The target, a thiol-disulfide isomerase or thioredoxin from Bacteroidota: MKRSLLIFSFLLLNFSNVLAQLPIDEQKKMVGQKIGALKFTDYILNVADQENFENKYKILEFWASWCKPCLKAVPHLNKLKSKFTDRKDLIFLSITHESPEKIKATLDKIKFETSVVSDQNKKIHKDLKIEFNGVMILPRTVLINSKNKVVWYGTPSQLNKKIINQFLEANEEL

The starting minibinder: ELEFSEEFEKELKEGYKEAMEDLAKKAEENGSISAQQFEAFHEAQGFSSVADFPKNEDGTYGKDQIEAVLQSV

In silico complex, binder last:
Amino acid sequence: MKRSLLIFSFLLLNFSNVLAQLPIDEQKKMVGQKIGALKFTDYILNVADQENFENKYKILEFWASWCKPCLKAVPHLNKLKSKFTDRKDLIFLSITHESPEKIKATLDKIKFETSVVSDQNKKIHKDLKIEFNGVMILPRTVLINSKNKVVWYGTPSQLNKKIINQFLEANEEL
Amino acid sequence: ELEFSEEFEKELKEGYKEAMEDLAKKAEENGSISAQQFEAFHEAQGFSSVADFPKNEDGTYGKDQIEAVLQSV
Repeated sequence: MKRSLLIFSFLLLNFSNVLAQLPIDEQKKMVGQKIGALKFTDYILNVADQENFENKYKILEFWASWCKPCLKAVPHLNKLKSKFTDRKDLIFLSITHESPEKIKATLDKIKFETSVVSDQNKKIHKDLKIEFNGVMILPRTVLINSKNKVVWYGTPSQLNKKIINQFLEANEEL
Repeated sequence: ELEFSEEFEKELKEGYKEAMEDLAKKAEENGSISAQQFEAFHEAQGFSSVADFPKNEDGTYGKDQIEAVLQSV
């Protein structure tokens, strides 16, 4: 009886001690974990319908049509992508939760050279802790290696050629 | 240096207000969101800190508090 109460209290305290309310705190726990195959609800630009991303290094850029700093970052991401055209095993994915109609309206104003997809059901957003407890803090960058292991979280402004080269060199050929 | 037209700047602002309204609805359904969560959401978009806006007595943001910030945008 006393041991069961202590175990229950300890589990409640551990459950109650999820003090991290921000996606970034949950994202720290994701680093080193494997995720399932990336599948999206919509494949919009520079990408085949139902394209298979297995065995590719993936740079994920989470954005929204209302996110001014996300849109301001697109030229930088385009420039980075242009520096890695020789890497056929590397893909840049620009991911939003919004409808194809909203995406296409944004594409009329902003030139994306990355592959553009939508995650309208937010499955990928939730799996990668981009959305947590109904909150989504954008822009957000995720690096996922060719074995679907999460390696790094950051912002487009933190992403550069040095980080991408380290990502490509460090990721495991197990 | 990506330049946005005045009309596009207005569209971005209106889109962000809609995102804040959606967040206010989620806060109503769940009771509130933490001050930390709302502040991070709003400041990531380049807006000023919301520290001076009214909060619930427990320091959280409910629907009415989010809507007050929305009116300042």

The site spans the target's loop residues S65 to C67, a neighboring helix (K68, P69, L71, K72, P75), T106, K109 and I110, and loops carrying L22 and N133 to L138. Every structure and outcome here is computed, and none has been measured in an assay.

Each round makes changes to the template, the best binder so far, and is judged against it. Changed residues are always the binder's, and the residues they touch are the target's.

## Round 1

What do F4M and E11D do? Loop residue F4 rests against target K68, L71, K72 and I110, while E11 in helix 1 forms a salt bridge with K109.

The predicted effect is negative. M4 keeps only K68 and L71, and the shorter D11 loses the bridge. Either loss could be responsible.

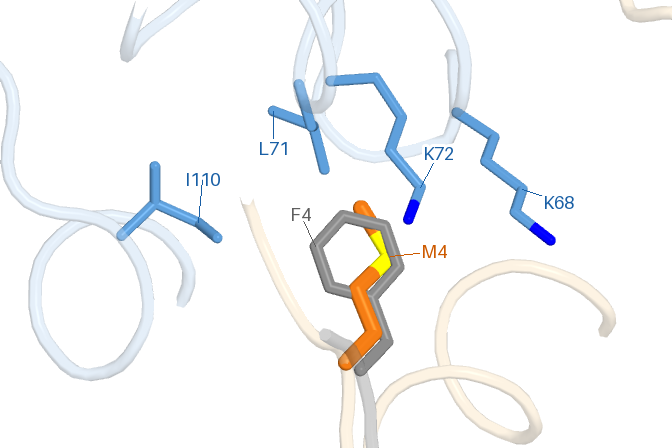
F4M beside target K68, L71, K72 and I110, with the old side chain gray, the new one orange and the target blue. Throughout, dashed lines are the polar contacts of just the one model drawn; the text counts only contacts that most of the models share.

## Round 2

How do E9R, L12K and Q36M fare? In helix 1, E9 pairs with target K68 and L12 lies against W66 and K68; Q36 in helix 2 touches L22.

The variant is expected to be a much weaker binder, with no reliable pose. Two new positive charges near target K68 may repel it.

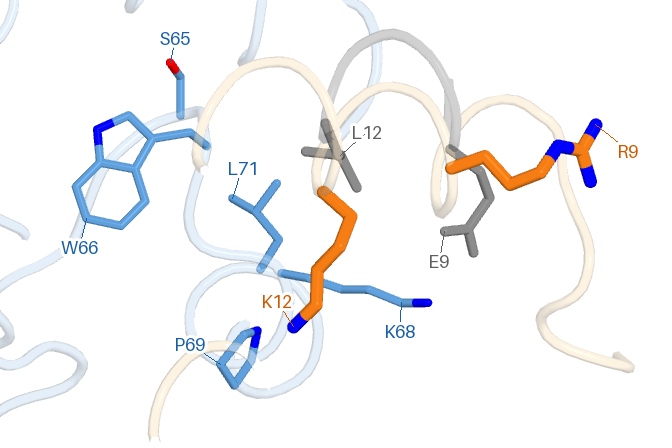
L12K and E9R overlaid on the template's pose, near target W66, K68 and L71.

## Round 3

What about G15V, Y16M and Q45N? In helix 1, G15 grazes target W66 and Y16 leans on it. Q45 in helix 2 contacts W66, C67 and P69 and hydrogen-bonds to the L138 backbone.

The set is computed to be strongly unfavorable, and its placement is uncertain. Asparagine may be too short to reach L138.

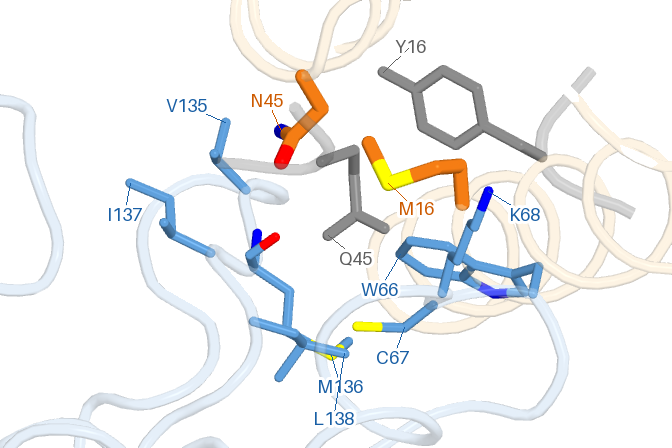
Q45N and Y16M overlaid on the template's pose, near target W66, C67 and L138.

## Round 4

What follows from K10A, G15K and Q37K? K10 in helix 1 has no lasting contact, and G15 skims target W66. Q37 in helix 2 touches Q21 and V135 and hydrogen-bonds to the Q21 backbone.

The predicted effect is strongly negative. With no trustworthy pose, the cause is unclear, though lysine may fit poorly against target V135.

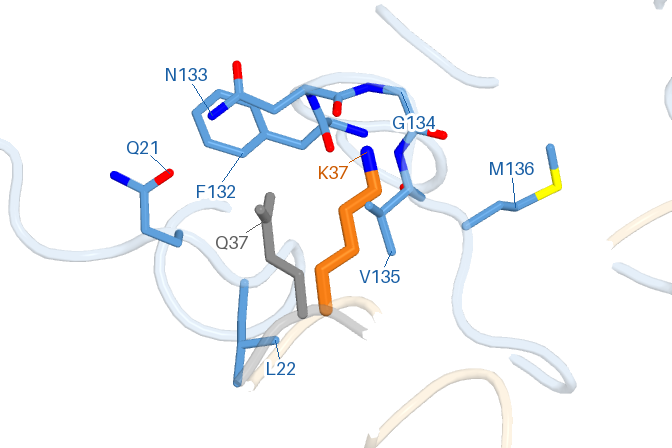
Q37K overlaid on the template's pose, near target Q21, L22 and V135.

## Round 5

How do K26L and Q37A fare? K26 in helix 1 sits near the like charge of target K122, and Q37 meets Q21 and V135.

The variant is expected to be a stronger binder and becomes the template. L26 settles against target G134, while A37 keeps V135 and gives up Q21. Relief of charge repulsion may help, as may a smaller side chain at 37.

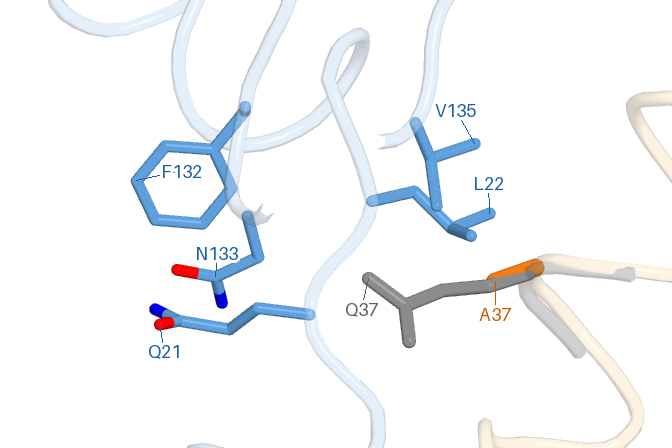
Q37A beside target Q21, L22 and V135.

## Round 6

What happens with F4M and F41Y? F4 spans target K68, L71, K72 and I110, and F41 in helix 2 rests on W66.

The pair is computed to be very unfavorable, leaving no dependable pose. Altering two aromatic contacts at once may loosen both parts of the interface.

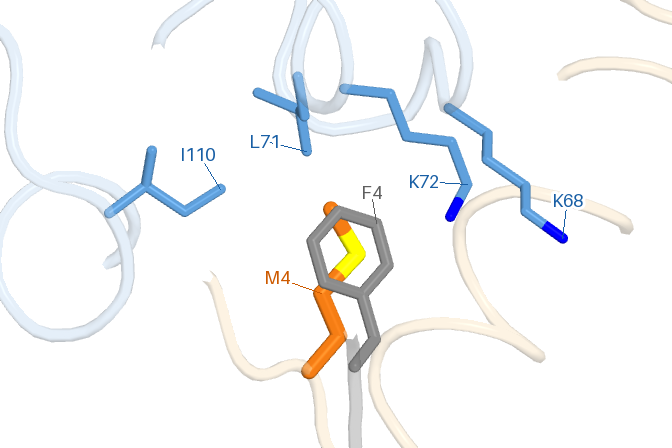
F4M with target K68, L71, K72 and I110.

## Round 7

What do G15R, A19K and L70K do? In helix 1, G15 brushes target W66 and A19 lies against it. L70 in helix 3 makes no regular contact.

The predicted effect is positive, and all three enter the template. R15 lies along target S65 and W66, hydrogen-bonding to the S65 backbone and T106. K19 stays on W66, and K70 remains off the interface. Arginine's reach and hydrogen bonds plausibly outweigh the loss of binder E11's salt bridge and L12's contact with W66, but no variant isolates it.

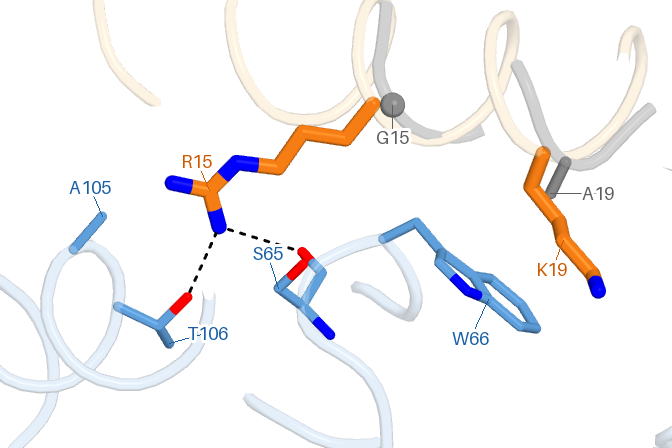
G15R and A19K beside target S65, W66 and T106.

## Round 8

What about L2I, R15N and K19E? Loop residue L2 touches target P75 and makes a backbone hydrogen bond with K72. R15 engages S65, W66 and T106, and K19 rests on W66.

A much weaker binder is expected. I2 keeps its contacts, E19 adds a hydrogen bond to W66, and N15 holds S65 and W66 but loses T106. That loss may matter, though the contacts hardly explain so large a drop.

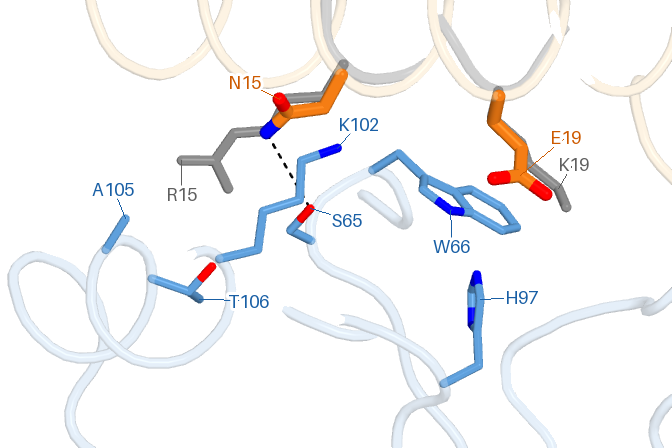
R15N and K19E beside target S65, W66, K102 and T106.

## Round 9

How do L2M and Y16M fare? L2 meets target K72 and P75, and Y16 presses on W66.

The predicted effect is sharply negative. Both methionines keep the same partners, so the contacts offer no explanation. Their flexibility may carry a cost.

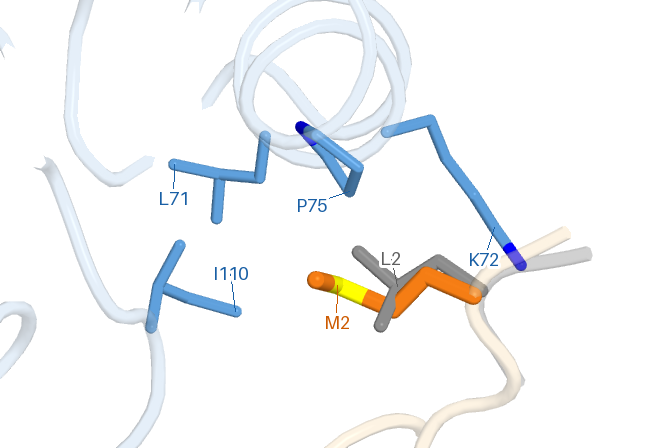
L2M beside target L71, K72, P75 and I110.

## Round 10

What comes of S34G and F41Y? Loop residue S34 has no stable contact, and F41 sits against target W66.

The pair is computed to be highly unfavorable. Y41 keeps W66, adds M136 and I137, and hydrogen-bonds to the M136 backbone, while binder L26 leaves G134. The hydroxyl may shift the fit, or glycine may loosen the binder's loop.

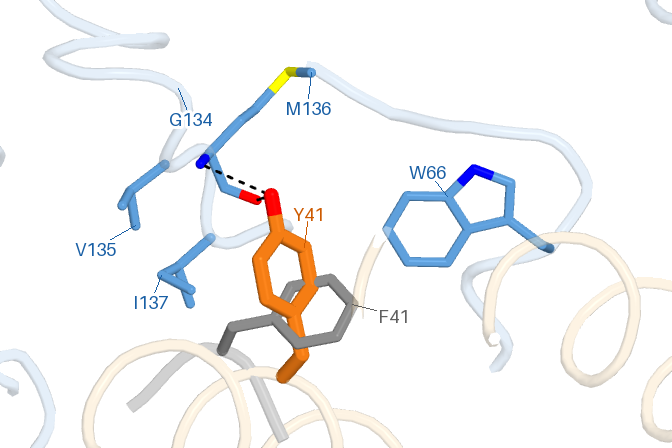
F41Y beside target W66, M136 and I137.

## Round 11

What do R15F, Y16F and Q36A do? R15 reaches target S65, W66 and T106, Y16 touches W66, and Q36 touches L22.

The variant is expected to be a far weaker binder, and no convincing pose emerges. Phenylalanine cannot make arginine's side-chain hydrogen bonds, which is one possible cause.

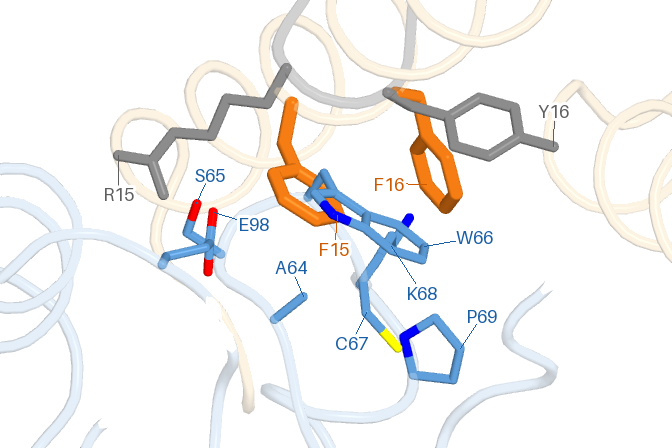
R15F and Y16F overlaid on the template's pose, near target S65 and W66.

## Round 12

What happens with E9L, R15A and A37V? E9 forms a salt bridge with target K68, R15 engages S65, W66 and T106, and A37 touches V135.

The set is computed to be unfavorable. L9 only grazes K68, and A15 keeps just W66. V37 adds target A20 and L22, but binder A40 loses I137. The missing polar bonds probably outweigh the added packing.

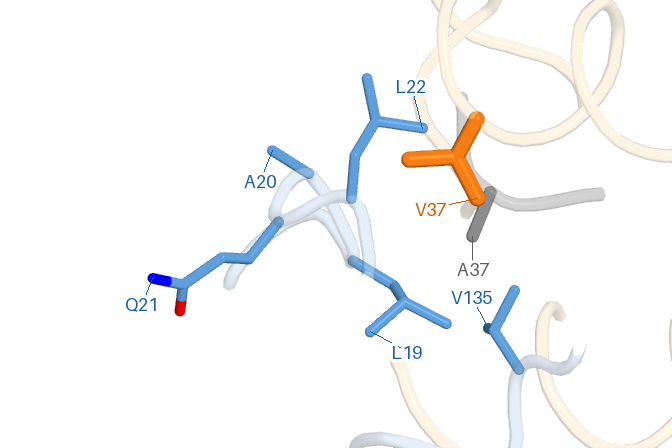
A37V beside target A20, L22 and V135.

## Round 13

What about F8M and Q45N? F8 in helix 1 contacts target L71, K109 and I110. Q45 meets W66, C67 and P69 and bonds to the L138 backbone.

The predicted effect is strongly negative. M8 keeps only K109, and N45 loses the hydrogen bond and most of its packing. Binder Y16 and A40 also lose their partners, suggesting that the smaller side chains unsettle the wider interface.

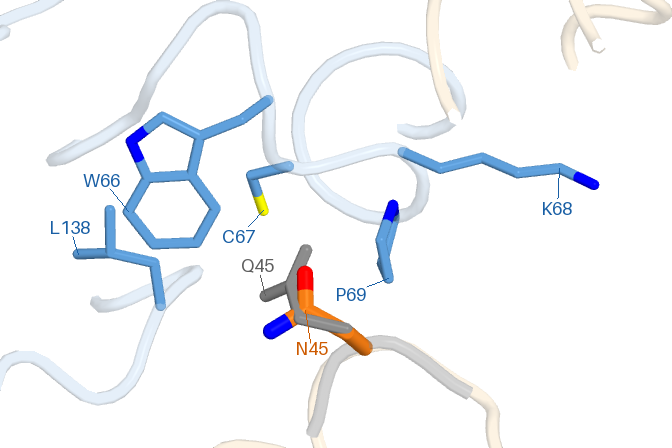
Q45N beside target W66, C67, P69 and L138.

## Round 14

How do L2I and G59I fare? L2 meets target K72 and P75, while loop residue G59 has no persistent contact.

A much weaker binder is expected, with no clear placement. Isoleucine may strain a loop that suits glycine, or its branching may fit poorly at position 2.

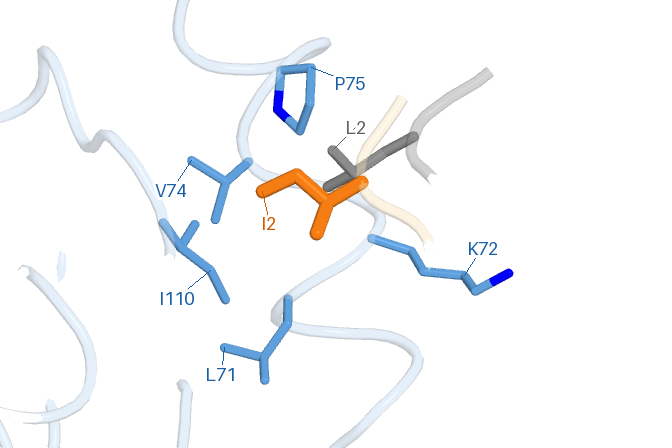
L2I with target L71, K72, P75 and I110.

## Round 15

What follows from L12Q and Q45I? L12 now lies against target K68 and L71, and Q45 engages W66, C67, P69 and L138.

The pair is computed to be very unfavorable, and the pose is unresolved. A nonpolar contact turns polar and a hydrogen-bonding amide disappears; either could hurt.

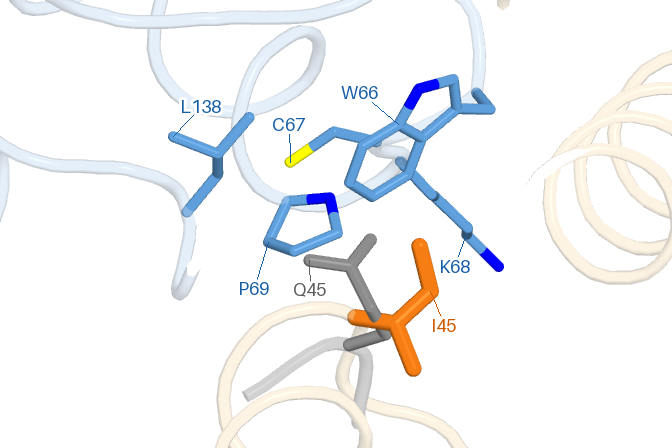
Q45I overlaid on the template's pose, near target W66, C67, P69 and L138.

## Round 16

What do F4Y, F8Y and A37Y do? F4 and F8 share target L71 and I110, and A37 touches V135.

The predicted effect is heavily negative, with no credible pose. Hydroxyls may suit the nonpolar patch poorly, and tyrosine may crowd position 37.

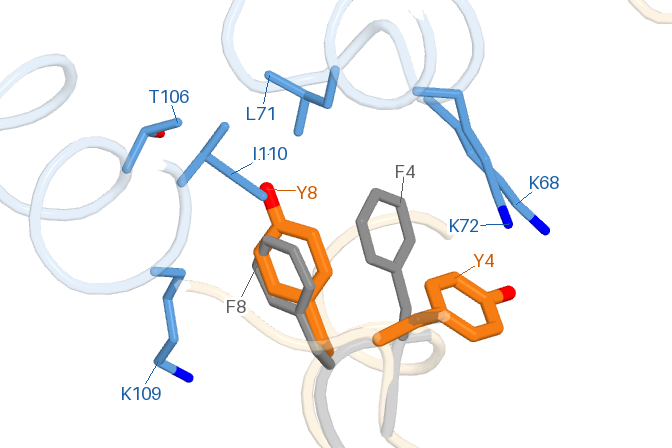
F4Y and F8Y overlaid on the template's pose, near target L71, K109 and I110.

## Round 17

What comes of F4Y, R15N and D58Q? F4 covers target K68, L71, K72 and I110, R15 reaches S65, W66 and T106, and loop residue D58 has no steady partner.

The variant is expected to be a far weaker binder. Y4 hydrogen-bonds to the K72 backbone but leaves K68 and L71, and binder L2 loses its bond to K72. N15 trades T106 for K102. The new polar contacts apparently fail to make up for these losses.

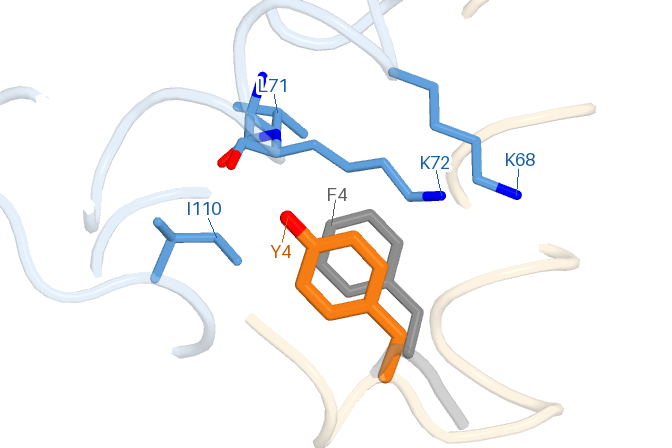
F4Y beside target K68, L71, K72 and I110.

## What this target wants

The best design comes from round 7 and carries G15R, A19K, K26L, Q37A and L70K. It has a confidently modelled interface and is predicted to be a much stronger binder than the start.

Its sequence: ELEFSEEFEKELKERYKEKMEDLAKLAEENGSISAQAFEAFHEAQGFSSVADFPKNEDGTYGKDQIEAVKQSV

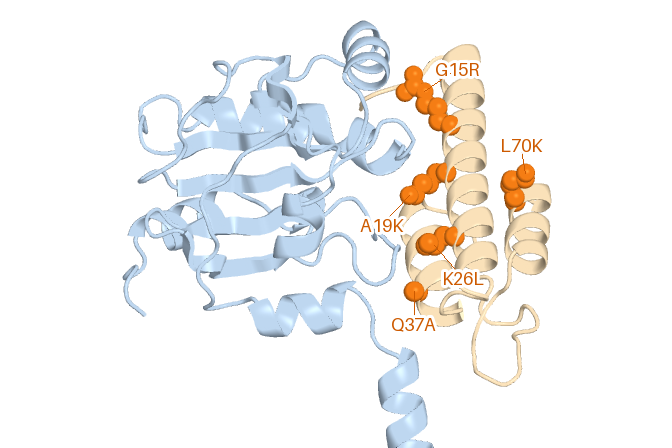
The final complex, with the target pale blue, the binder pale orange and side chains that differ from the start as orange spheres.

Since changes always came in groups, preferences at single positions are inferences. The predictions favor nonpolar binder residues along the target's K68 to P75 helix and I110: leucine at 2 and 12, and phenylalanine at 4 and 8, with E9 nearby to pair with K68.

Around target W66, they favor binder Y16, K19 and F41, plus two long hydrogen-bonding side chains: R15 reaching S65 and T106, and Q45 reaching the L138 backbone. Along target G134 to I137, they favor leucine at 26 and small alanines at 37 and 40, with Q36 resting on target L22.

They argue against methionine in place of the interface rings, tyrosine at 4, 8 or 41, positive charge near target K68, shorter side chains at 15 or 45, and bulk at 37. Extra contacts alone do not ensure better predicted binding.